# Reshaping a minibinder at the edge of a sugar-phosphate isomerase

The surface covered by this binder consisted of a short beta strand, the loops at either end and one face of a neighboring helix. It belonged to a bacterial sugar-phosphate isomerase of the RpiB/LacA/LacB family. Every structure and binding outcome we discuss here was computed rather than measured.

The target sequence: MAAHAKIYLASDHAGVELRKAVAAHIVAQGLQVVDLGPDDGSSVDYPDYGEKLAMALSDDADARGVAICGSGIGISIAVNRFPWARAALVTSAEAARLSREHNNANVIALGERLISQETALACIDAFLATDFEGGRHARRVDKLTKLSP

The starting minibinder, 93 residues long: EKGSLELYPKGKYKGDVIEYKSVDELIEDIEKVKESPDYEVDEKTFEKIKKLKGRKDISAEATKVDKDTYMIVLINKKTGERIIFAAKIIKKR

This is the structural model for those sequences.
Amino acid sequence: MAAHAKIYLASDHAGVELRKAVAAHIVAQGLQVVDLGPDDGSSVDYPDYGEKLAMALSDDADARGVAICGSGIGISIAVNRFPWARAALVTSAEAARLSREHNNANVIALGERLISQETALACIDAFLATDFEGGRHARRVDKLTKLSP
Amino acid sequence: EKGSLELYPKGKYKGDVIEYKSVDELIEDIEKVKESPDYEVDEKTFEKIKKLKGRKDISAEATKVDKDTYMIVLINKKTGERIIFAAKIIKKR
Repeated sequence: MAAHAKIYLASDHAGVELRKAVAAHIVAQGLQVVDLGPDDGSSVDYPDYGEKLAMALSDDADARGVAICGSGIGISIAVNRFPWARAALVTSAEAARLSREHNNANVIALGERLISQETALACIDAFLATDFEGGRHARRVDKLTKLSP
Repeated sequence: EKGSLELYPKGKYKGDVIEYKSVDELIEDIEKVKESPDYEVDEKTFEKIKKLKGRKDISAEATKVDKDTYMIVLINKKTGERIIFAAKIIKKR
């Protein structure tokens, strides 16, 4: 398990059930989470919660995030508007692992309507357990970080 | 069937969730459980919770998730943030 102390979770209302299951899963492993909401079933806008997640990560390179919406797509786009965030939308544990190994993803994005809960939890395990490989991948990640209009 | 926190309730049940108006009430219930010879409490986790004693802006929820384990939610009433972790309270025979 990678040695990072802070795991942040956020979703829109379409991802609330999966977000709660992810929280319980991580906590069952003896880890702590910070759940950014939303707390009730009221309709919310995924860009607001993508922003909340990105801002929670802004000062801590070791922090990790989990972003959930119906497909995972919209919230991943929102999080990726922030230069310190690297959100990977994944549908398999292999993709989650590769996002860490090759891309130094600090956020994983999941779609409650696209993958089973079992698959989502496997993605979480791979994401939290896998270290960035560095090497030639570090140069490419640095280029990504330096992109600007 | 009732777990350890159910034996000493400062909290209110709402379904399977035990709600506490303040973190101090949760601390009081856990201290009562610790005093019982029938239970063993995760001291590292309890010491973390005790550091928040006196915080009126923090409420709590506890939900039993298996035979020995509660999911604890600490809720900052001002920001809405929730800190979630497991606490073990083990019934001795």

The binder's sixth strand lay alongside the target's strand, with backbone hydrogen bonds from binder Arg82 to target Asp35 and from binder Ile84 to target Val33. Each variant was made by substitution in the best binder so far, which we call the parent.

## V65L

Val65, on the binder's fourth strand, had no consistent contact with the target. With V65L in place, predicted binding rose, and this variant became the parent. Leu65 just grazed target Val27, so the longer side chain may have extended the nonpolar cover over the helix.

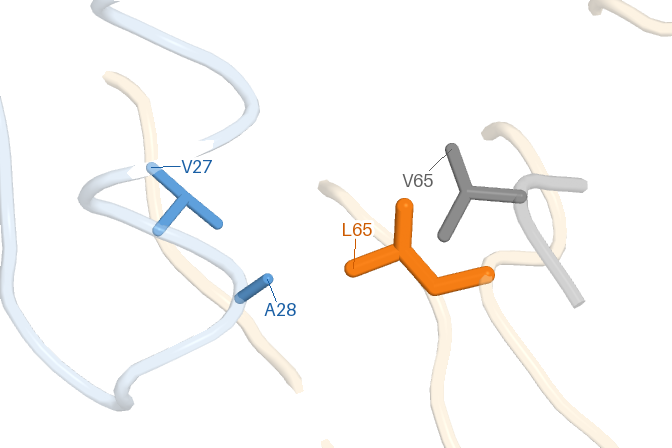
V65L beside target Val27 and Ala28, with the old side chain gray, the new one orange and target residues blue. These views use one predicted model apiece and draw its polar contacts as dashes; only those that persist from model to model count as bonds in the text.

## I83W

Binder Ile83 rested against target Gln32. After I83W, predicted affinity was about level with that of the parent, which was kept. Trp83 lay against target Val34 instead, while binder Phe85 lost its contact with Gln32. The gain and losses may have cancelled.

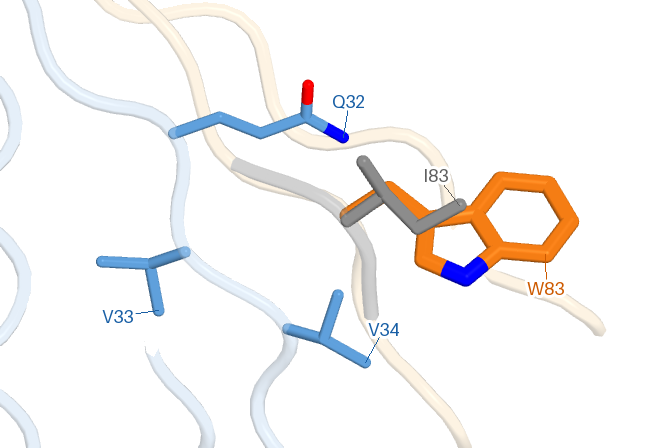
I83W with target Gln32, Val33 and Val34.

## I84F

Besides its backbone bond, binder Ile84 nestled against target Val27 and Val33. I84F was predicted to hinder binding severely and was dropped. No reliable bound arrangement emerged, perhaps because the rigid ring fitted poorly between helix and strand.

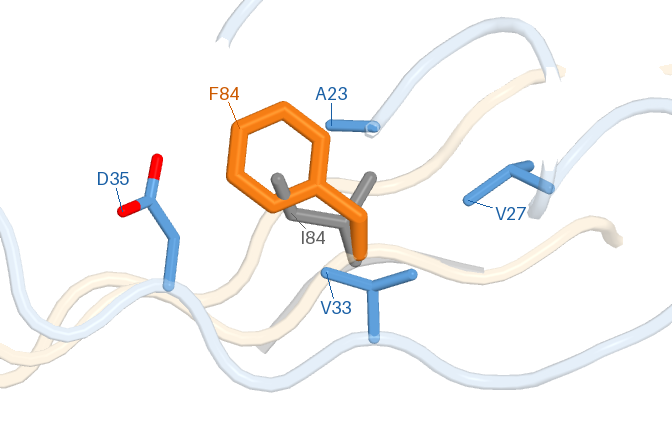
I84F with target Ala23, Val27, Val33 and Asp35.

## E81D, R82I and I84Q

In this parent, Glu81 touched target Val34, Arg82 formed a salt bridge with target Asp39, and Ile84 met target Val27 and Val33. Our calculations indicated that E81D, R82I and I84Q together strongly disfavored complex formation, so the parent stayed. The variant could not be placed with confidence. Losing the positive charge or the nonpolar packing could have mattered, but the effects were inseparable.

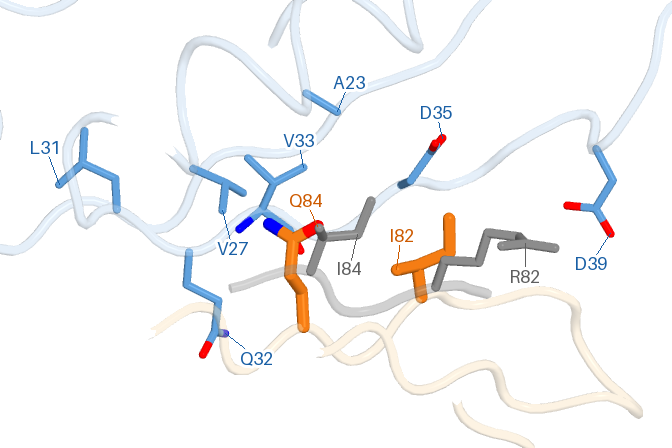
I84Q and R82I, overlaid on the parent's pose, with target Val27, Val33, Asp35 and Asp39 among the residues drawn.

## A86V

Binder Ala86 leaned on target Val27. The binder with A86V was expected to bind far less avidly than the parent and was set aside. Its position on the target was uncertain, leaving no contacts to explain the loss. Branching so near the backbone may have been awkward here.

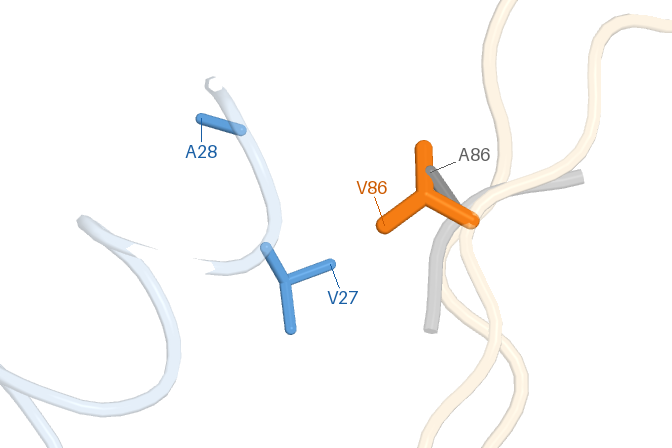
A86V, overlaid on the parent's pose, with target Val27 and Ala28.

## M71I

From the binder's fifth strand, Met71 reached target Ala24. After M71I, the modelled interface was less stable, so methionine stayed. Ile71 only brushed target Val27, suggesting that a shorter, branched chain could not reach the helix as well.

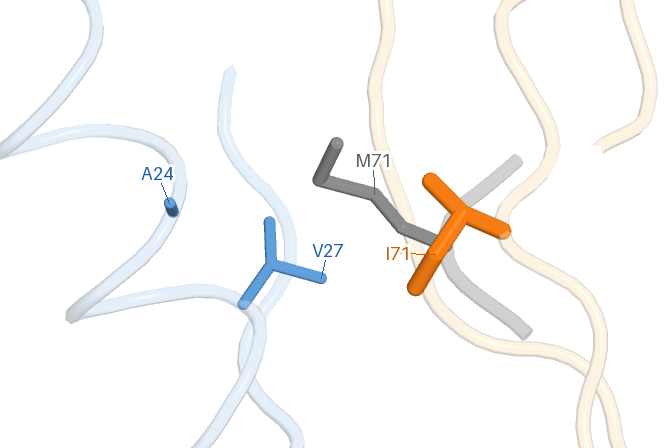
M71I with target Ala24 and Val27.

## R82K, I83F and F85R

Binder Arg82 paired with target Asp35 and Asp39, while Ile83 and Phe85 both touched target Gln32. With R82K, I83F and F85R in place, predicted binding fell sharply, and the variant was discarded. There was no dependable model of the complex. Disturbed packing around Gln32 was one possible cause, though no single substitution could be blamed.

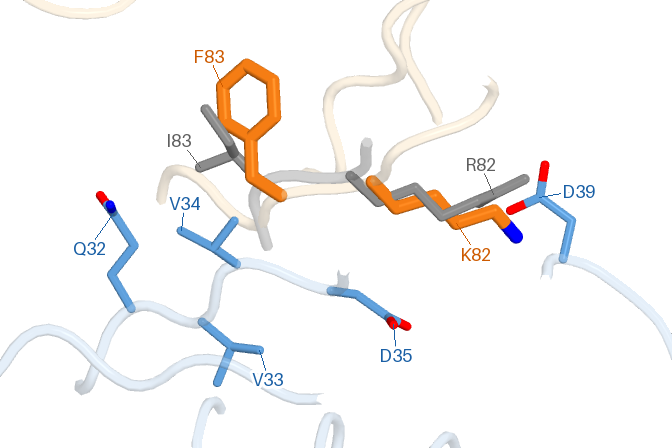
R82K and I83F, overlaid on the parent's pose, with target Gln32 through Asp35 and Asp39.

## I84T

Binder Ile84 offered a wholly hydrocarbon side chain to target Val27 and Val33. After I84T, the binder showed a large loss in computed affinity, and the parent stood. No convincing placement was found. Threonine keeps the branching but is smaller and polar, so branching alone was apparently insufficient.

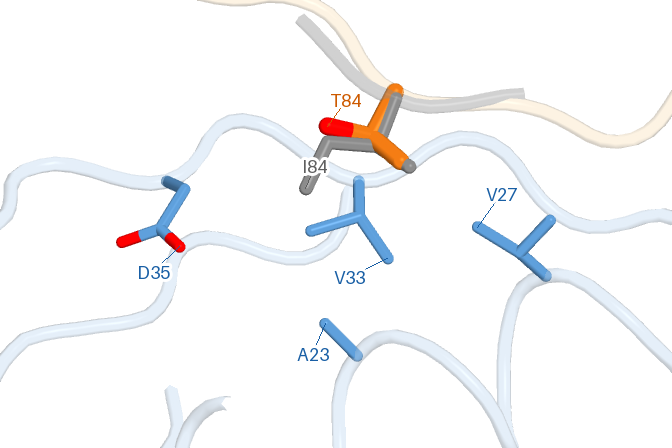
I84T with target Ala23, Val27, Val33 and Asp35.

## L7K, E81R and R82K

Leu7, in a binder loop, had no lasting target contact; Glu81 touched target Val34, and Arg82 engaged target Asp35 and Asp39. Together, L7K, E81R and R82K helped predicted binding, and all were carried forward.

Lys7 still had no regular partner, Lys82 preserved the backbone bond and salt bridge, and Arg81 touched target Leu36 as well as Val34. Broader packing, or removing a negative charge near the target's aspartates, may have helped, but no substitution was tested alone.

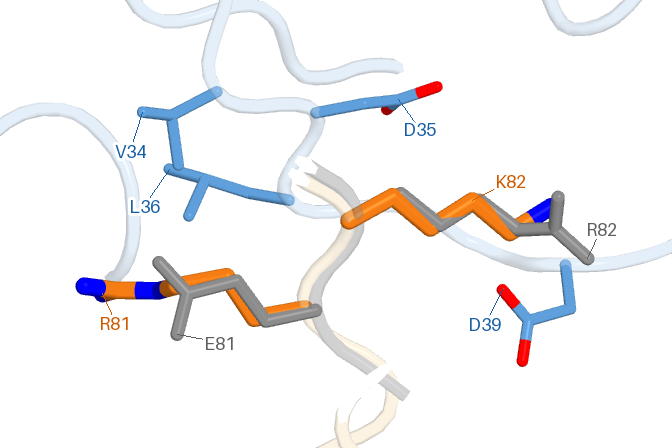
R82K and E81R with target Val34, Asp35, Leu36 and Asp39.

## F85M

Binder Phe85 lay against target Gln32. Our calculations indicated that F85M disfavored complex formation, so phenylalanine remained. Met85 still touched Gln32, but binder Met71 lost target Ala24. The flat ring may have steadied the binder's seating better than a flexible chain did.

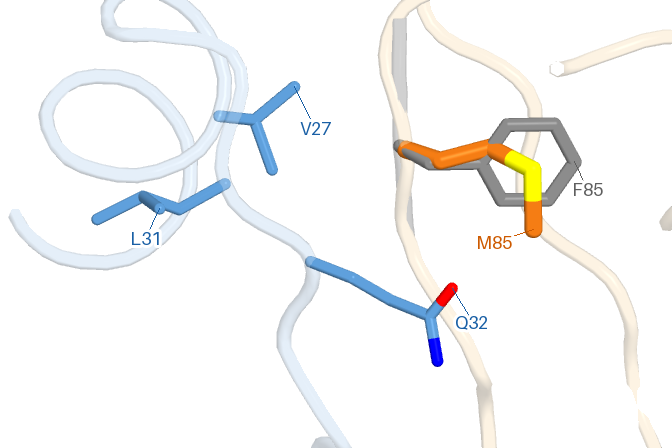
F85M with target Val27, Leu31 and Gln32.

## I84W

The parent's Ile84 still sat against target Val27 and Val33. With I84W, the binder was expected to bind much less avidly, and the substitution was rejected. The variant had no trustworthy bound position. The bulky indole may have held the pairing strands apart.

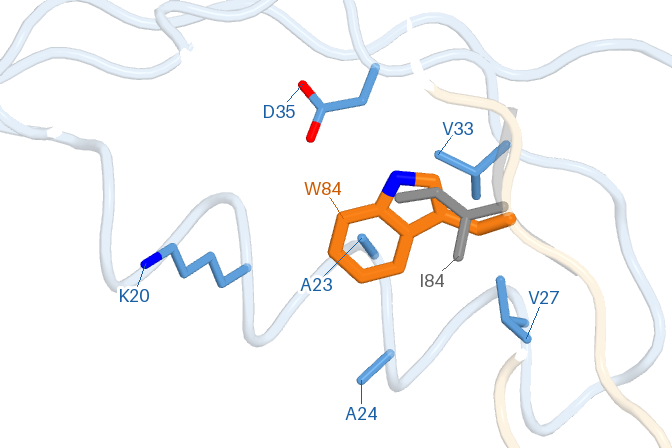
I84W with target Lys20, Ala23, Ala24, Val27, Val33 and Asp35.

## R81P, I83E and I84Y

Binder Arg81 touched target Val34 and Leu36, Ile83 met target Gln32, and Ile84 met target Val27 and Val33. After R81P, I83E and I84Y, the modelled interface was far less stable, and the parent was retained. How the variant would sit was unclear. Proline can disrupt a strand, glutamate adds charge and tyrosine adds bulk, so any of them might have contributed.

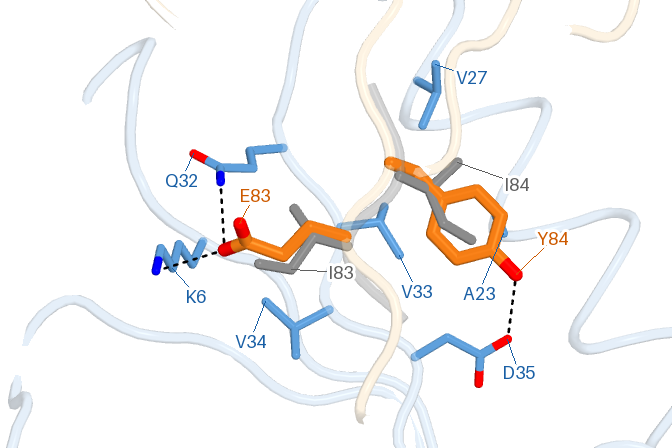
I84Y and I83E with target residues including Val27, Gln32, Val33 and Val34.

## R81I

Binder Arg81 stretched across target Val34 and Leu36. With R81I in place, predicted binding rose, giving a new parent. Ile81 touched only Leu36. A compact nonpolar side chain plausibly suited that leucine, and isoleucine's preference for strands may have steadied the backbone.

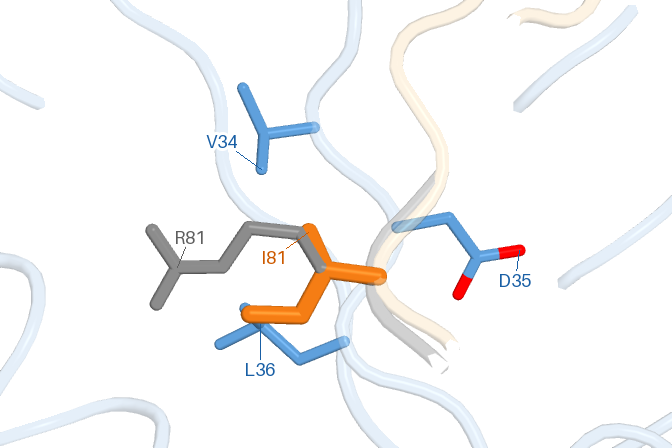
R81I with target Val34, Asp35 and Leu36.

## A86L

By now, binder Ala86 only skimmed target Val27. After A86L, computed affinity roughly matched the parent's, so alanine stayed. Leu86 pressed against Val27, but binder Met71 lost target Ala24 and Val27, and binder Phe85 lost target Gln32, apparently an even trade. Since leucine was tolerated, size alone seemed unlikely to explain the earlier result with valine.

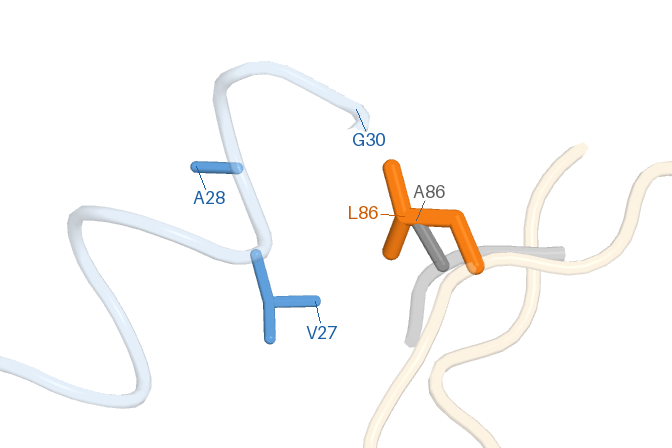
A86L with target Val27, Ala28 and Gly30.

## F85Y

Binder Phe85 still rested on target Gln32. F85Y, which added only a hydroxyl, was predicted to hinder binding greatly and was not kept. Tyr85 maintained the Gln32 contact, and binder Ala86 even settled against target Val27. These contacts did not explain the loss.

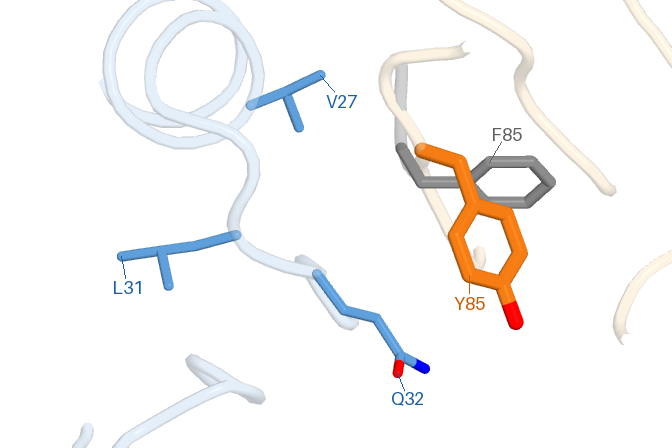
F85Y with target Val27, Leu31 and Gln32.

## I84R

In this parent, Ile84 touched target Val27 and made its backbone bond to target Val33. Our calculations indicated that I84R strongly disfavored complex formation, so isoleucine stayed.

Arg84 kept the backbone bond, lay against target Val33 and Asp35, and formed a salt bridge with Asp35. However, it left Val27, and binder Met71 lost target Ala24. The new charge pair apparently could not repay the lost packing on the helix.

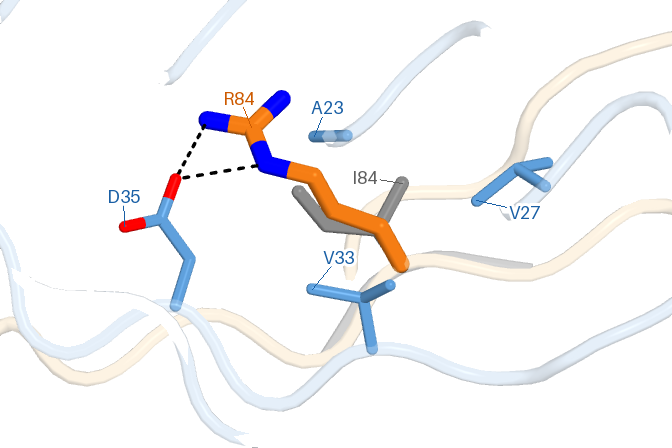
I84R with target Ala23, Val27, Val33 and Asp35.

## I81M

Binder Ile81 leaned on target Leu36. The binder with I81M was expected to bind less avidly than the parent, which was retained. Met81 reached both target Val34 and Leu36, as arginine had, suggesting that a compact, branched shape mattered more here than wider reach.

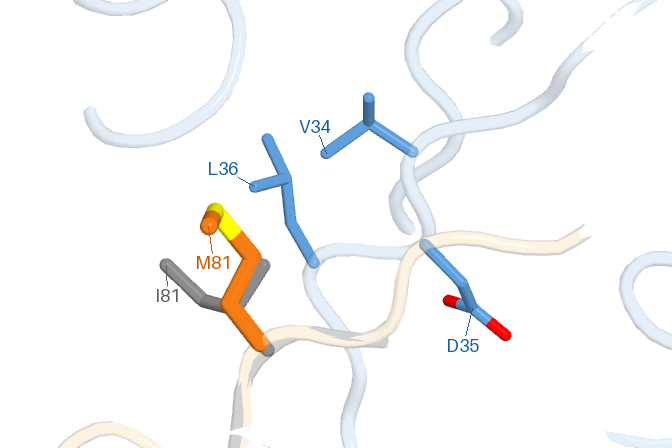
I81M with target Val34, Asp35 and Leu36.

## The final design and what the target favored

The best design came from the R81I variant. Relative to the start, it carried L7K, V65L, E81I and R82K, and it was predicted to bind far better, with a confidently modelled interface.

Its sequence: EKGSLEKYPKGKYKGDVIEYKSVDELIEDIEKVKESPDYEVDEKTFEKIKKLKGRKDISAEATKLDKDTYMIVLINKKTGIKIIFAAKIIKKR

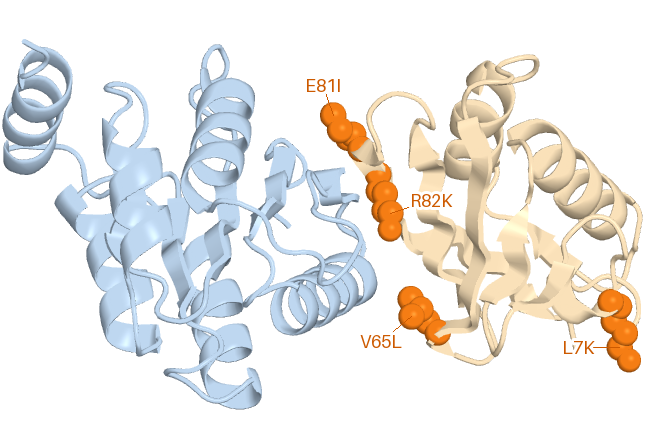
The final complex, with the target pale blue, the binder pale orange and side chains that differ from the start as orange spheres.

The predictions favored a binder strand whose backbone paired with target Val33 and Asp35, supported by nonpolar packing on the helix. On the binder, that meant isoleucine at 84 against target Val27, a long, flexible methionine at 71 reaching target Ala24 and Val27, and leucine at 65. Along the strand, they favored isoleucine at 81 against target Leu36, a positive side chain at 82 near target Asp39, and Ile83 and Phe85 against target Gln32.

Tryptophan at binder position 83 and leucine at 86 brought no predicted gain. The calculations argued against aromatic, polar or charged replacements at 84, valine at 86, methionine or tyrosine at 85, isoleucine at 71 and methionine at 81. Above all, they favored preserving the fit across both helix and strand over adding a contact at its expense.